The binder covers a patch of bacterial thioredoxin made up of the loops around its active site, a neighbouring helix and the edge of a strand. The surface mixes exposed backbone with hydrophobic and polar side chains. All structures and binding effects described here come from computation, with no measurement behind them.

Target sequence: MMSTFIETEDTKFAENIKKDTGLALVLFKSEWCPSCKRLWPVAEKISNDYKNKVNFFWTDASKNLKIATEYGVLAIPTLILFKGGIEKARNIGYLTENDLRAFIDKNA

Starting binder, an 81-residue minibinder: QNYEFKSAKDAIDYLLKLIKLKAESLFGLDAIYFAAKEGKEEYVEKLVRAIKKQYGKELDEEGIKALEIIYDAALEEIKNQ

The two are predicted to dock like this:
């Protein structure tokens, strides 16, 4: 029952994605978003599988307009992978479990 | 669920038709609405620019005009606060 996803927000985001030399995967979502609801159990499972390789964060884009605006998040769900605080890749929309694994593995 | 300015409804509907084929929701328009309600003019400007940058290939001349109508509605909202 340990969740590896940590909520991030406008004030903590820069520190969260720059922490250490590790990878950070950030899920931009909202509470009323059908594709986000379908993606969440997939993302949560993957976060547990990758907890020693990737730091997982989520944020409610509608409540965190500063970071959503700064990174040009115009659709949800959006996943952005950061390495050392620098955006490496992003995916817009729903991903299957296999596609999410591939997204992480390709860009890690 | 669409958050929208009543004065820009037709423009929003037009843009949603142009862009919707690629996403279930264009959160960027909702974000413009939220930013305007919070008085964040600089966010409105950045979001409009982001839409032009990321979806410029999908926007025809009328799509650009529609986005300008939405931008103007957002600025008017901020001005009336």
């Amino acid at each position: 029952m340990m969740s590896t996803f940590i909520e991030t927000e406008d004030t903590k985001f820069a520190e969260n994605i720059k922490k250490d030399t590790g990878l950070a995967l950030v899920l931009f979502k909202s509470e009323w978003c059908p594709s986000c609801k379908r993606l969440w159990p997939v993302a949560e499972k993957i976060s547990n599988d990758y907890k020693n390789k990737v730091n997982f964060f989520w944020t409610d884009a509608s409540k965190n307009l500063k970071i959503a605006t700064e990174y040009g998040v115009l659709a949800i769900p959006t996943l952005i992978l950061f390495k050392g605080g620098i955006e490496k890749a992003r995916n817009i929309g729903y991903l299957t479990e296999n596609d999410l694994r591939a997204f992480i593995d390709k860009n890690a | 669920q669409n958050y929208e300015f009543k004065s820009a409804k037709d423009a929003i509907d037009y843009l949603l038709k142009l862009i919707k084929l690629k996403a279930e929701s264009l959160f960027g328009l909702d974000a413009i609405y939220f930013a305007a309600k919070e008085g964040k003019e600089e966010y409105v400007e950045k979001l409009v620019r982001a839409i032009k940058k990321q979806y410029g290939k999908e926007l025809d001349e009328e799509g650009i005009k529609a986005l300008e109508i939405i931008y103007d509605a957002a600025l008017e909202e901020i001005k009336n606060q």

At the outset, the binder's second helix lies against target A61, S62, L65 and L74 to I76. Its third helix covers target L65, K66, T69 and L74, and a loop reaches target S35 and R38. Every substitution is in the binder and is made on the template, meaning the best design so far.

## Trial 1: A50G and Y55L

Would the binder bind better or worse after A50G and Y55L? Far worse, the prediction says. Both original residues sit in the third helix and pack on target L74, and the variant has no reliable pose. Glycine may loosen the helix while leucine offers less cover than tyrosine, but their effects cannot be separated.

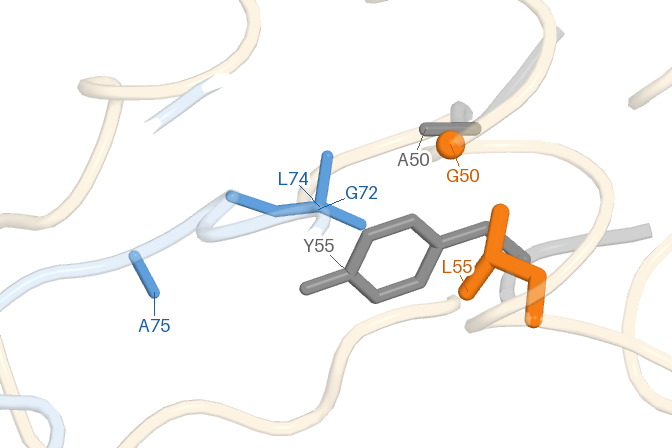
A50G and Y55L near target G72, L74 and A75, with old side chains gray, new ones orange and target residues blue. Each close-up shows one of several predicted models, with close polar atoms joined by dashes; the text goes by what most predictions agree on, which may be fewer bonds.

## Trial 2: Q1L and A31I

Would you keep the Q1L and A31I variant or drop it? Drop it; predicted binding suffers. Binder Q1 only grazes target W32, and A31, in the second helix, only grazes target L65. The variant cannot be placed with confidence. Isoleucine may crowd position 31, though Q1L could also contribute.

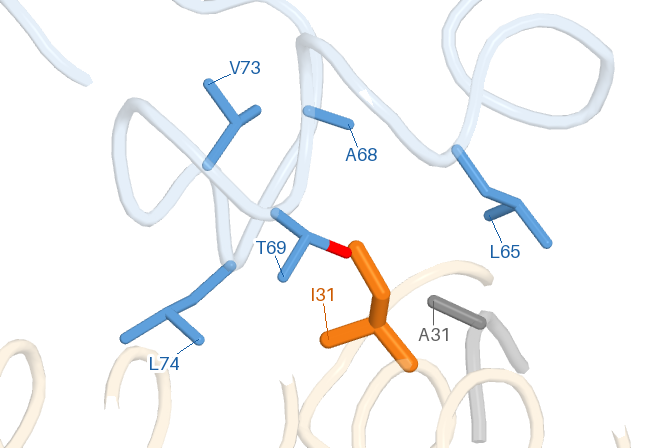
A31I near target L65, A68, T69, V73 and L74.

## Trial 3: A31W

Will A31W let the binder engage the target more strongly? No, less strongly, as modelled. Alanine's light touch on target L65 gives way to an uncertain pose. With only this substitution present, the likely reading is that the site lacks room for a large ring.

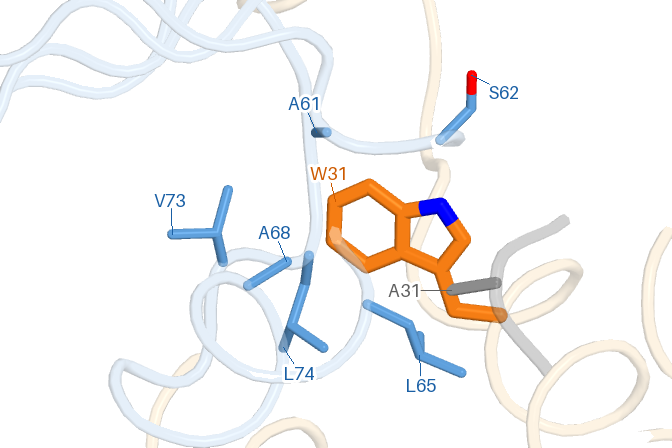
A31W near target A61, S62, L65 and L74.

## Trial 4: E24L and Y43S

Is the E24L and Y43S variant a gain or a loss for binding? Seemingly a large loss in the prediction. Binder loop residue E24 hydrogen-bonds to target S35 and forms a salt bridge with target R38, while Y43, in the third helix, packs on target L65, K66 and T69. Leucine cannot make those polar bonds, and serine is tiny beside tyrosine. Either could explain why no dependable pose emerges.

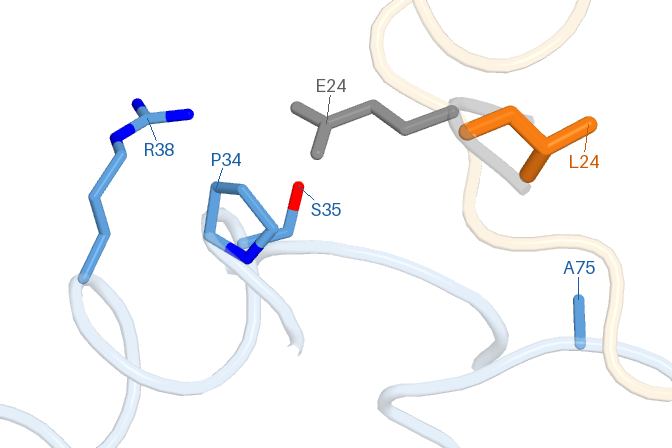
E24L near target P34, S35, R38 and A75.

## Trial 5: E24S and Y43F

How do E24S and Y43F affect binding? Very unfavourably: computed binding falls sharply. Serine lacks the charge that pairs with target R38, and phenylalanine keeps the ring that lies on the target helix but drops its hydroxyl. The pose is again unresolved, and neither substitution can be singled out.

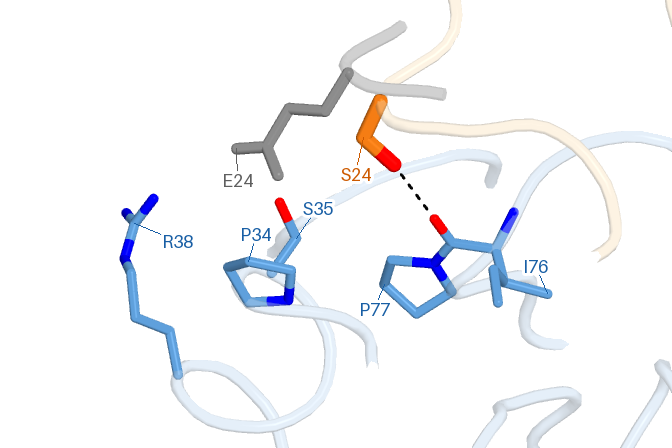
E24S near target P34, S35, R38 and I76.

## Trial 6: A31V and L47I

Is binding better or worse after A31V and L47I? Worse, according to the model, which finds no convincing pose. Binder A31 sits beside target L65, and L47 packs on target T69. Both replacements branch close to the backbone, which helices tolerate less well. All three larger residues tried at 31 appear in weaker designs, suggesting tight space there.

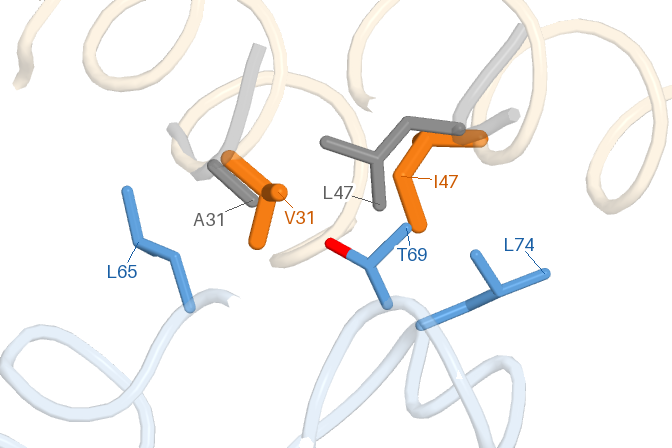
L47I and A31V near target L65, T69 and L74.

## Trial 7: F27V

Should the F27V variant be kept or dropped? Dropped; binding is expected to weaken. Binder F27, in the second helix, packs on target A61, S62, A75 and I76, and its backbone hydrogen-bonds to that of target L74. With valine the placement becomes doubtful, probably because so short a side chain cannot bridge the target's helix and loop.

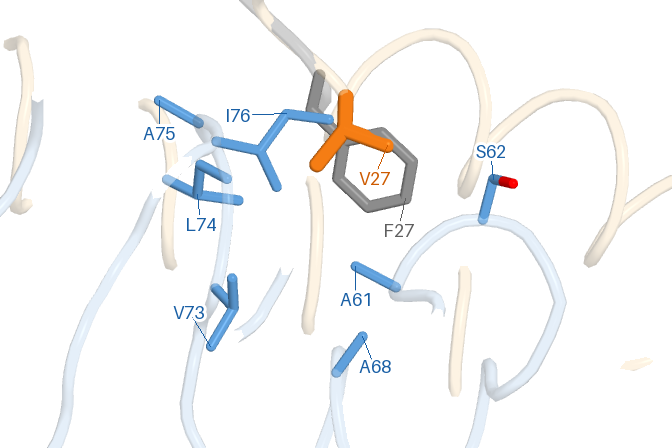
F27V near target A61, S62, L74, A75 and I76.

## Trial 8: A23N and A50Y

Will A23N and A50Y strengthen the binder's hold? Yes, a stronger hold is predicted, and this variant becomes the template. Binder A23 only brushes target A75, whereas N23 packs on target Y94 and uses its backbone to hydrogen-bond with target S35 and the Y94 backbone. Binder A50 packs only on target L74; Y50 also covers target T69 and G72 and hydrogen-bonds to the T69 backbone.

Nearby, binder E24 gives up a hydrogen bond to target S35 and settles against target A75 and I92, while binder S25 gains packing on target W32. Both substitutions plausibly help by reaching unused surface, but neither is tested alone.

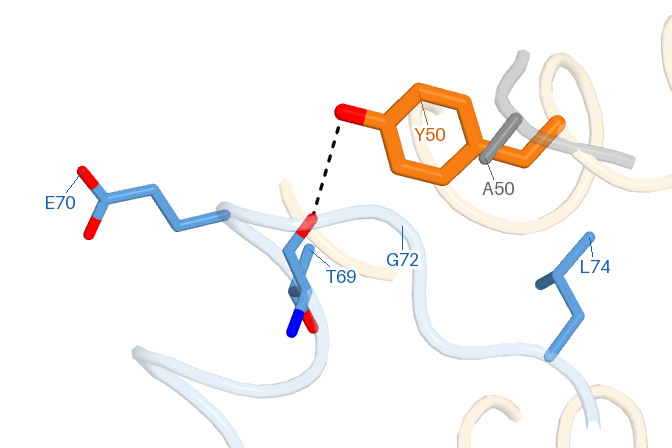
A50Y near target T69, E70, G72 and L74.

## Trial 9: Y43F

Would you call Y43F a gain or a loss? A loss, going by the prediction. The pose shifts, and the ring moves from target L65, K66 and T69 to T69, G72 and L74. Binder F27 gains packing on target L65 and A68, but binder N23 loses its backbone bonds to target S35 and Y94. The hydroxyl may help hold the ring at the polar edge of the site, although it has no evident hydrogen bond to the target.

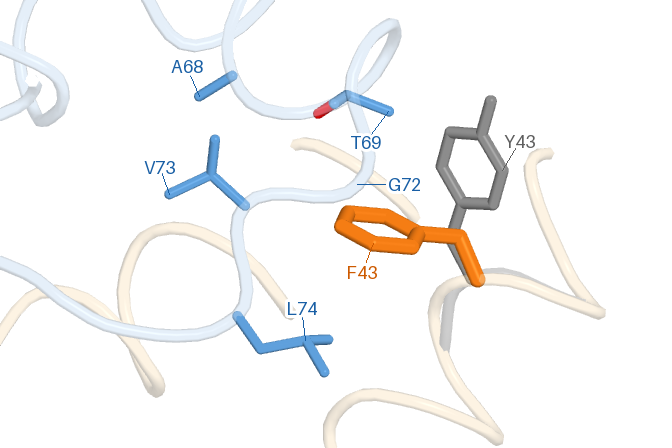
Y43F near target T69, G72 and L74, with the old binder laid onto the new pose.

## Trial 10: N23S and Y50N

What is the effect of N23S and Y50N? Unfavourable: modelled binding declines. Binder S23 still hydrogen-bonds to target S35 and the Y94 backbone but no longer packs on Y94. Binder N50 retains only target L74, losing the bond to T69 and the packing on T69 and G72. Both smaller side chains cover less surface, which probably accounts for the decline.

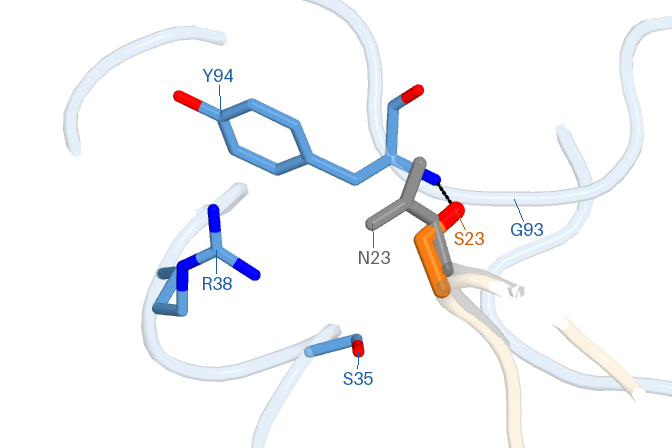
N23S near target S35, R38, G93 and Y94.

## Trial 11: E24L and F27L

Would the binder fare better or worse with E24L and F27L? Far worse, it is predicted, with no trustworthy pose. Binder E24 now packs on target A75, I92 and G93, where a branched leucine may fit poorly. Leucine at 27, like valine earlier, may fail to replace the broad ring between target A61 and I76. The blame cannot be divided.

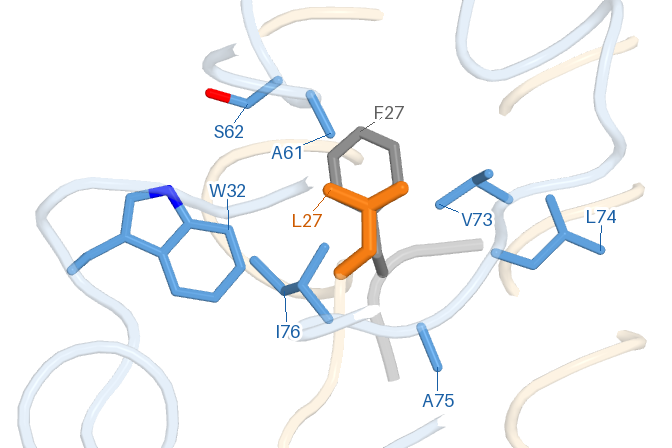
F27L near target A61, S62, L74, A75 and I76.

## Trial 12: S25F and Y43W

Is the S25F and Y43W variant one to keep? No; expected binding drops steeply. Binder loop residue S25 packs on target W32 and shares a backbone hydrogen bond with target I76, while Y43 rests on the target helix. Both replacements add bulk, so crowding is plausible, but the pose is too uncertain to show where.

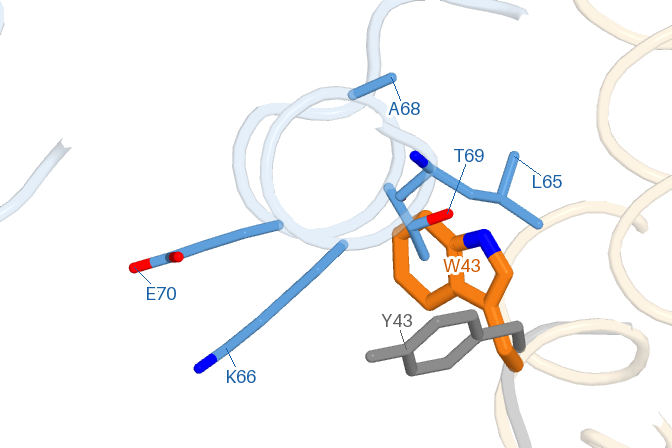
Y43W near target L65, K66 and T69, with the variant laid onto the earlier design's pose.

## Trial 13: Y43G and L47R

Do Y43G and L47R let the binder engage more strongly? No, much less strongly in the model, and without a settled pose. Glycine removes the ring that covers target L65, K66 and T69. Arginine brings a long, charged chain to a position that only skims target T69 and L74. Either could be disruptive.

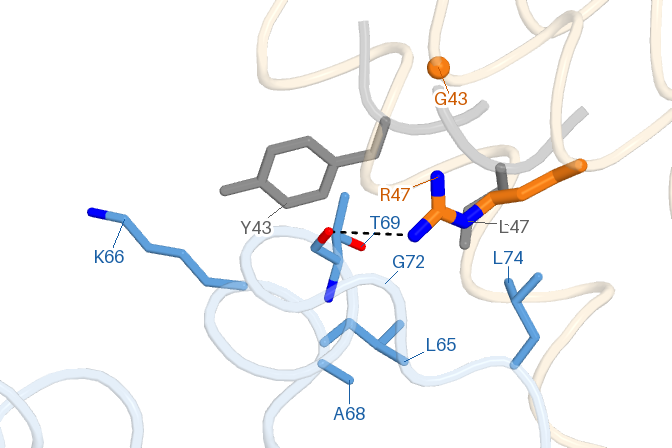
L47R and Y43G near target L65, K66, T69 and L74.

## Trial 14: S25T

Is S25T a gain or a loss for binding? Seemingly neither; the prediction is a wash, and the template keeps serine. Threonine preserves the backbone bond with target I76, though packing on target W32 goes, as does that of binder Y50 on target T69. The backbone bond may matter more than those contacts.

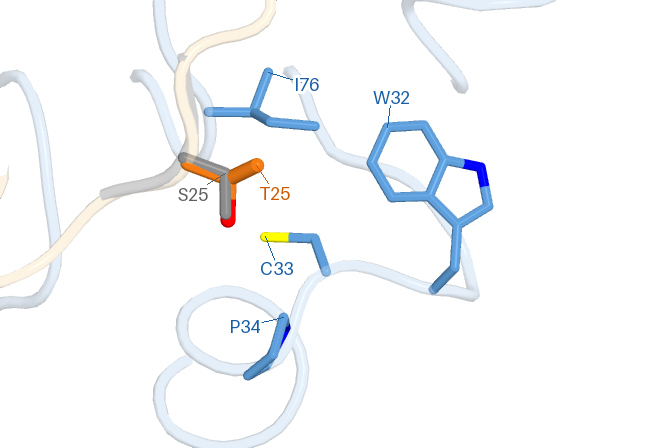
S25T near target W32, C33, P34 and I76.

## Trial 15: E24F and Y55N

How would you characterise E24F with Y55N? Strongly unfavourable for predicted binding, with no credible pose. Phenylalanine puts a rigid ring where binder E24 meets target A75, I92 and G93, and asparagine replaces the aromatic cover on target L74 with a short polar group. Crowding, lost packing or both may be responsible.

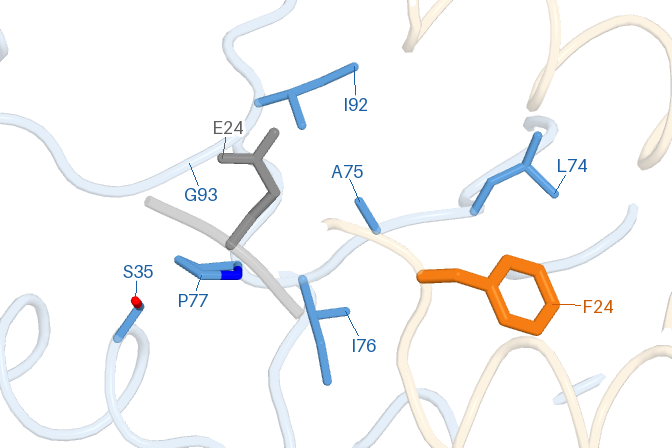
E24F near target S35, A75, I92 and G93, with the variant laid onto the earlier design's pose.

## Trial 16: E38Q and L47I

Would binding be better or worse after E38Q and L47I? Neither, it is predicted to be similar, and the template stays. Before and after, binder position 38 in the second helix just reaches target L65, and 47 just reaches target T69 and L74. This tolerance hints that A31V caused the loss in trial 6, although the template has since changed.

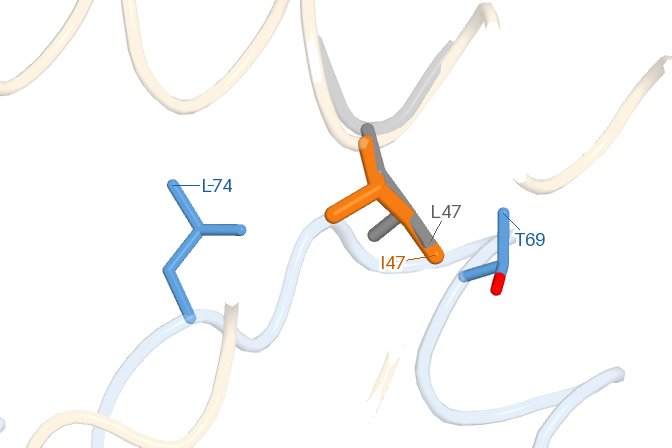
L47I near target T69 and L74.

## Trial 17: Q1R and F34Y

Would you keep or drop Q1R with F34Y? Drop it; computed binding suffers badly, and the pose cannot be pinned down. Binder Q1 is marginal to target W32, whereas F34, in the second helix, packs on target S62 and L65. An added hydroxyl may be hard to accommodate there, though the new charge at position 1 cannot be excluded.

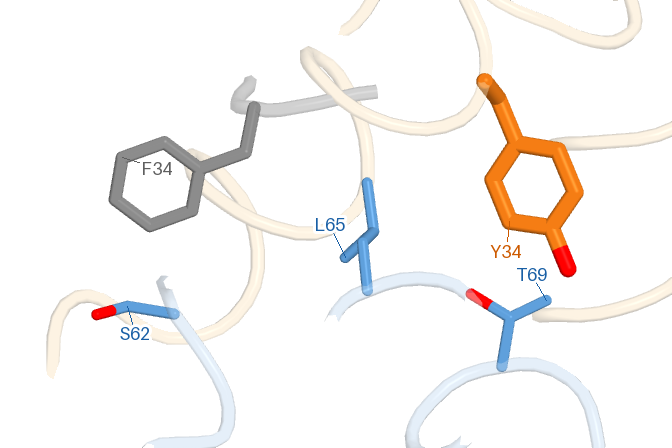
F34Y near target S62, L65 and T69, with the variant laid onto the earlier design's pose.

## Trial 18: E24A

Will E24A make the binder engage more strongly? Yes, the model expects so, and the variant becomes the template. Glutamate's packing on target A75, I92 and G93 gives way to light touches on these and on target S35, I76 and P77. Contacts alone do not explain the gain. Alanine may spare the loop from fitting a long, charged chain into a tight, largely nonpolar spot. The earlier leucine, serine and phenylalanine all came with other substitutions, so they do not test this idea cleanly.

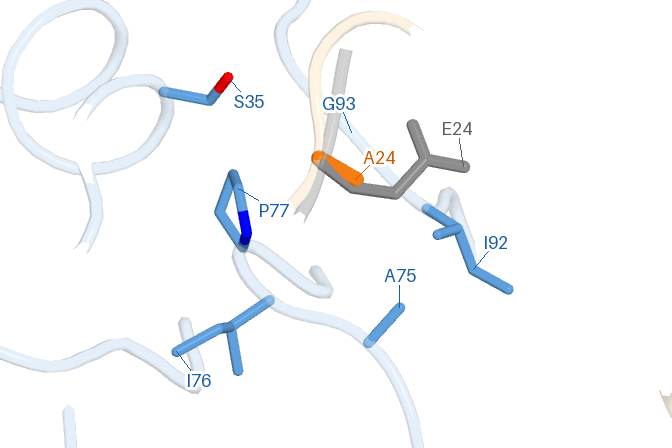
E24A near target S35, A75, I76, P77, I92 and G93.

## Trial 19: F34I and E45D

Do F34I and E45D amount to a gain or a loss? A predicted gain, and both are carried forward. Binder I34 packs on target S62 and L65 just as phenylalanine does, and position 45, in the third helix, has no lasting target contact in either form. A compact hydrophobic residue may fit better at 34, but the contacts do not show why the pair helps, and neither is isolated.

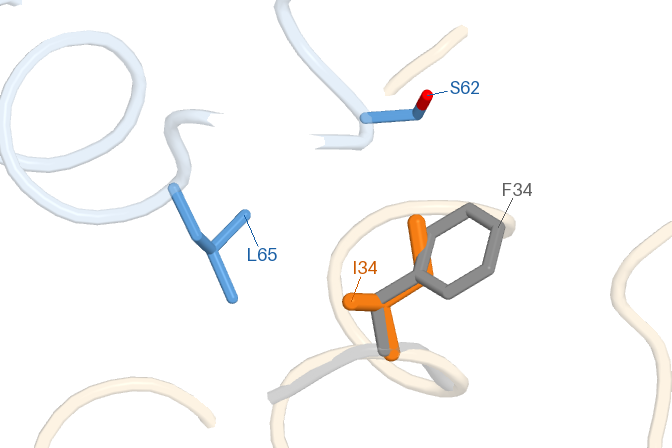
F34I near target S62 and L65.

## What this target wants

The best design overall carries A23N, E24A, F34I, E45D and A50Y. It has a confidently modelled interface and is predicted to bind far better than the start.

Final binder: QNYEFKSAKDAIDYLLKLIKLKNASLFGLDAIYIAAKEGKEEYVDKLVRYIKKQYGKELDEEGIKALEIIYDAALEEIKNQ

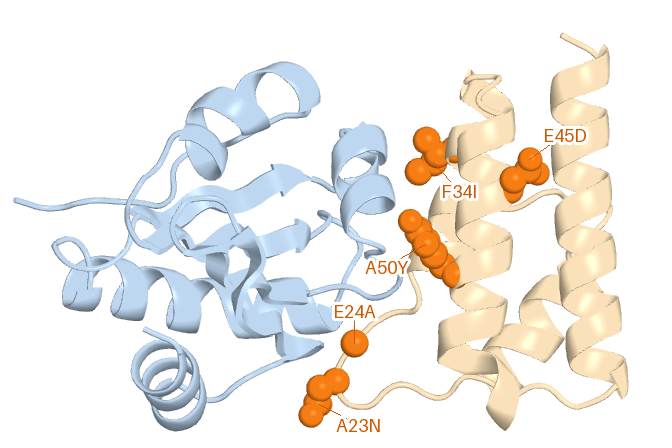
The whole final complex, with the target pale blue, the binder pale orange and side chains that differ from the start as orange spheres.

The predictions favour a binder that pairs with the target's exposed backbone: binder N23 with target Y94, S25 with I76, and F27 and G28 with L74. Asparagine suits position 23, where it also packs on target Y94 and, in the final model, hydrogen-bonds to target S35 and R38. Alanine is preferred to glutamate at 24, and serine or threonine serves at 25.

Around these bonds, the predictions favour phenylalanine at binder 27 between target A61 and I76, tyrosine at 43 over target L65, K66 and T69, and tyrosine at 50 reaching the target T69 backbone. Binder Y50, I51, Q54 and Y55 together cover target L74, and nonpolar I34 lies against target S62 and L65.

The clearest things to avoid are tryptophan at binder 31, valine at 27 and loss of the hydroxyl at 43. Paired substitutions also caution against any enlargement at 31, bulk at 24 or 25, tyrosine at 34 and smaller side chains at 43, 50 or 55.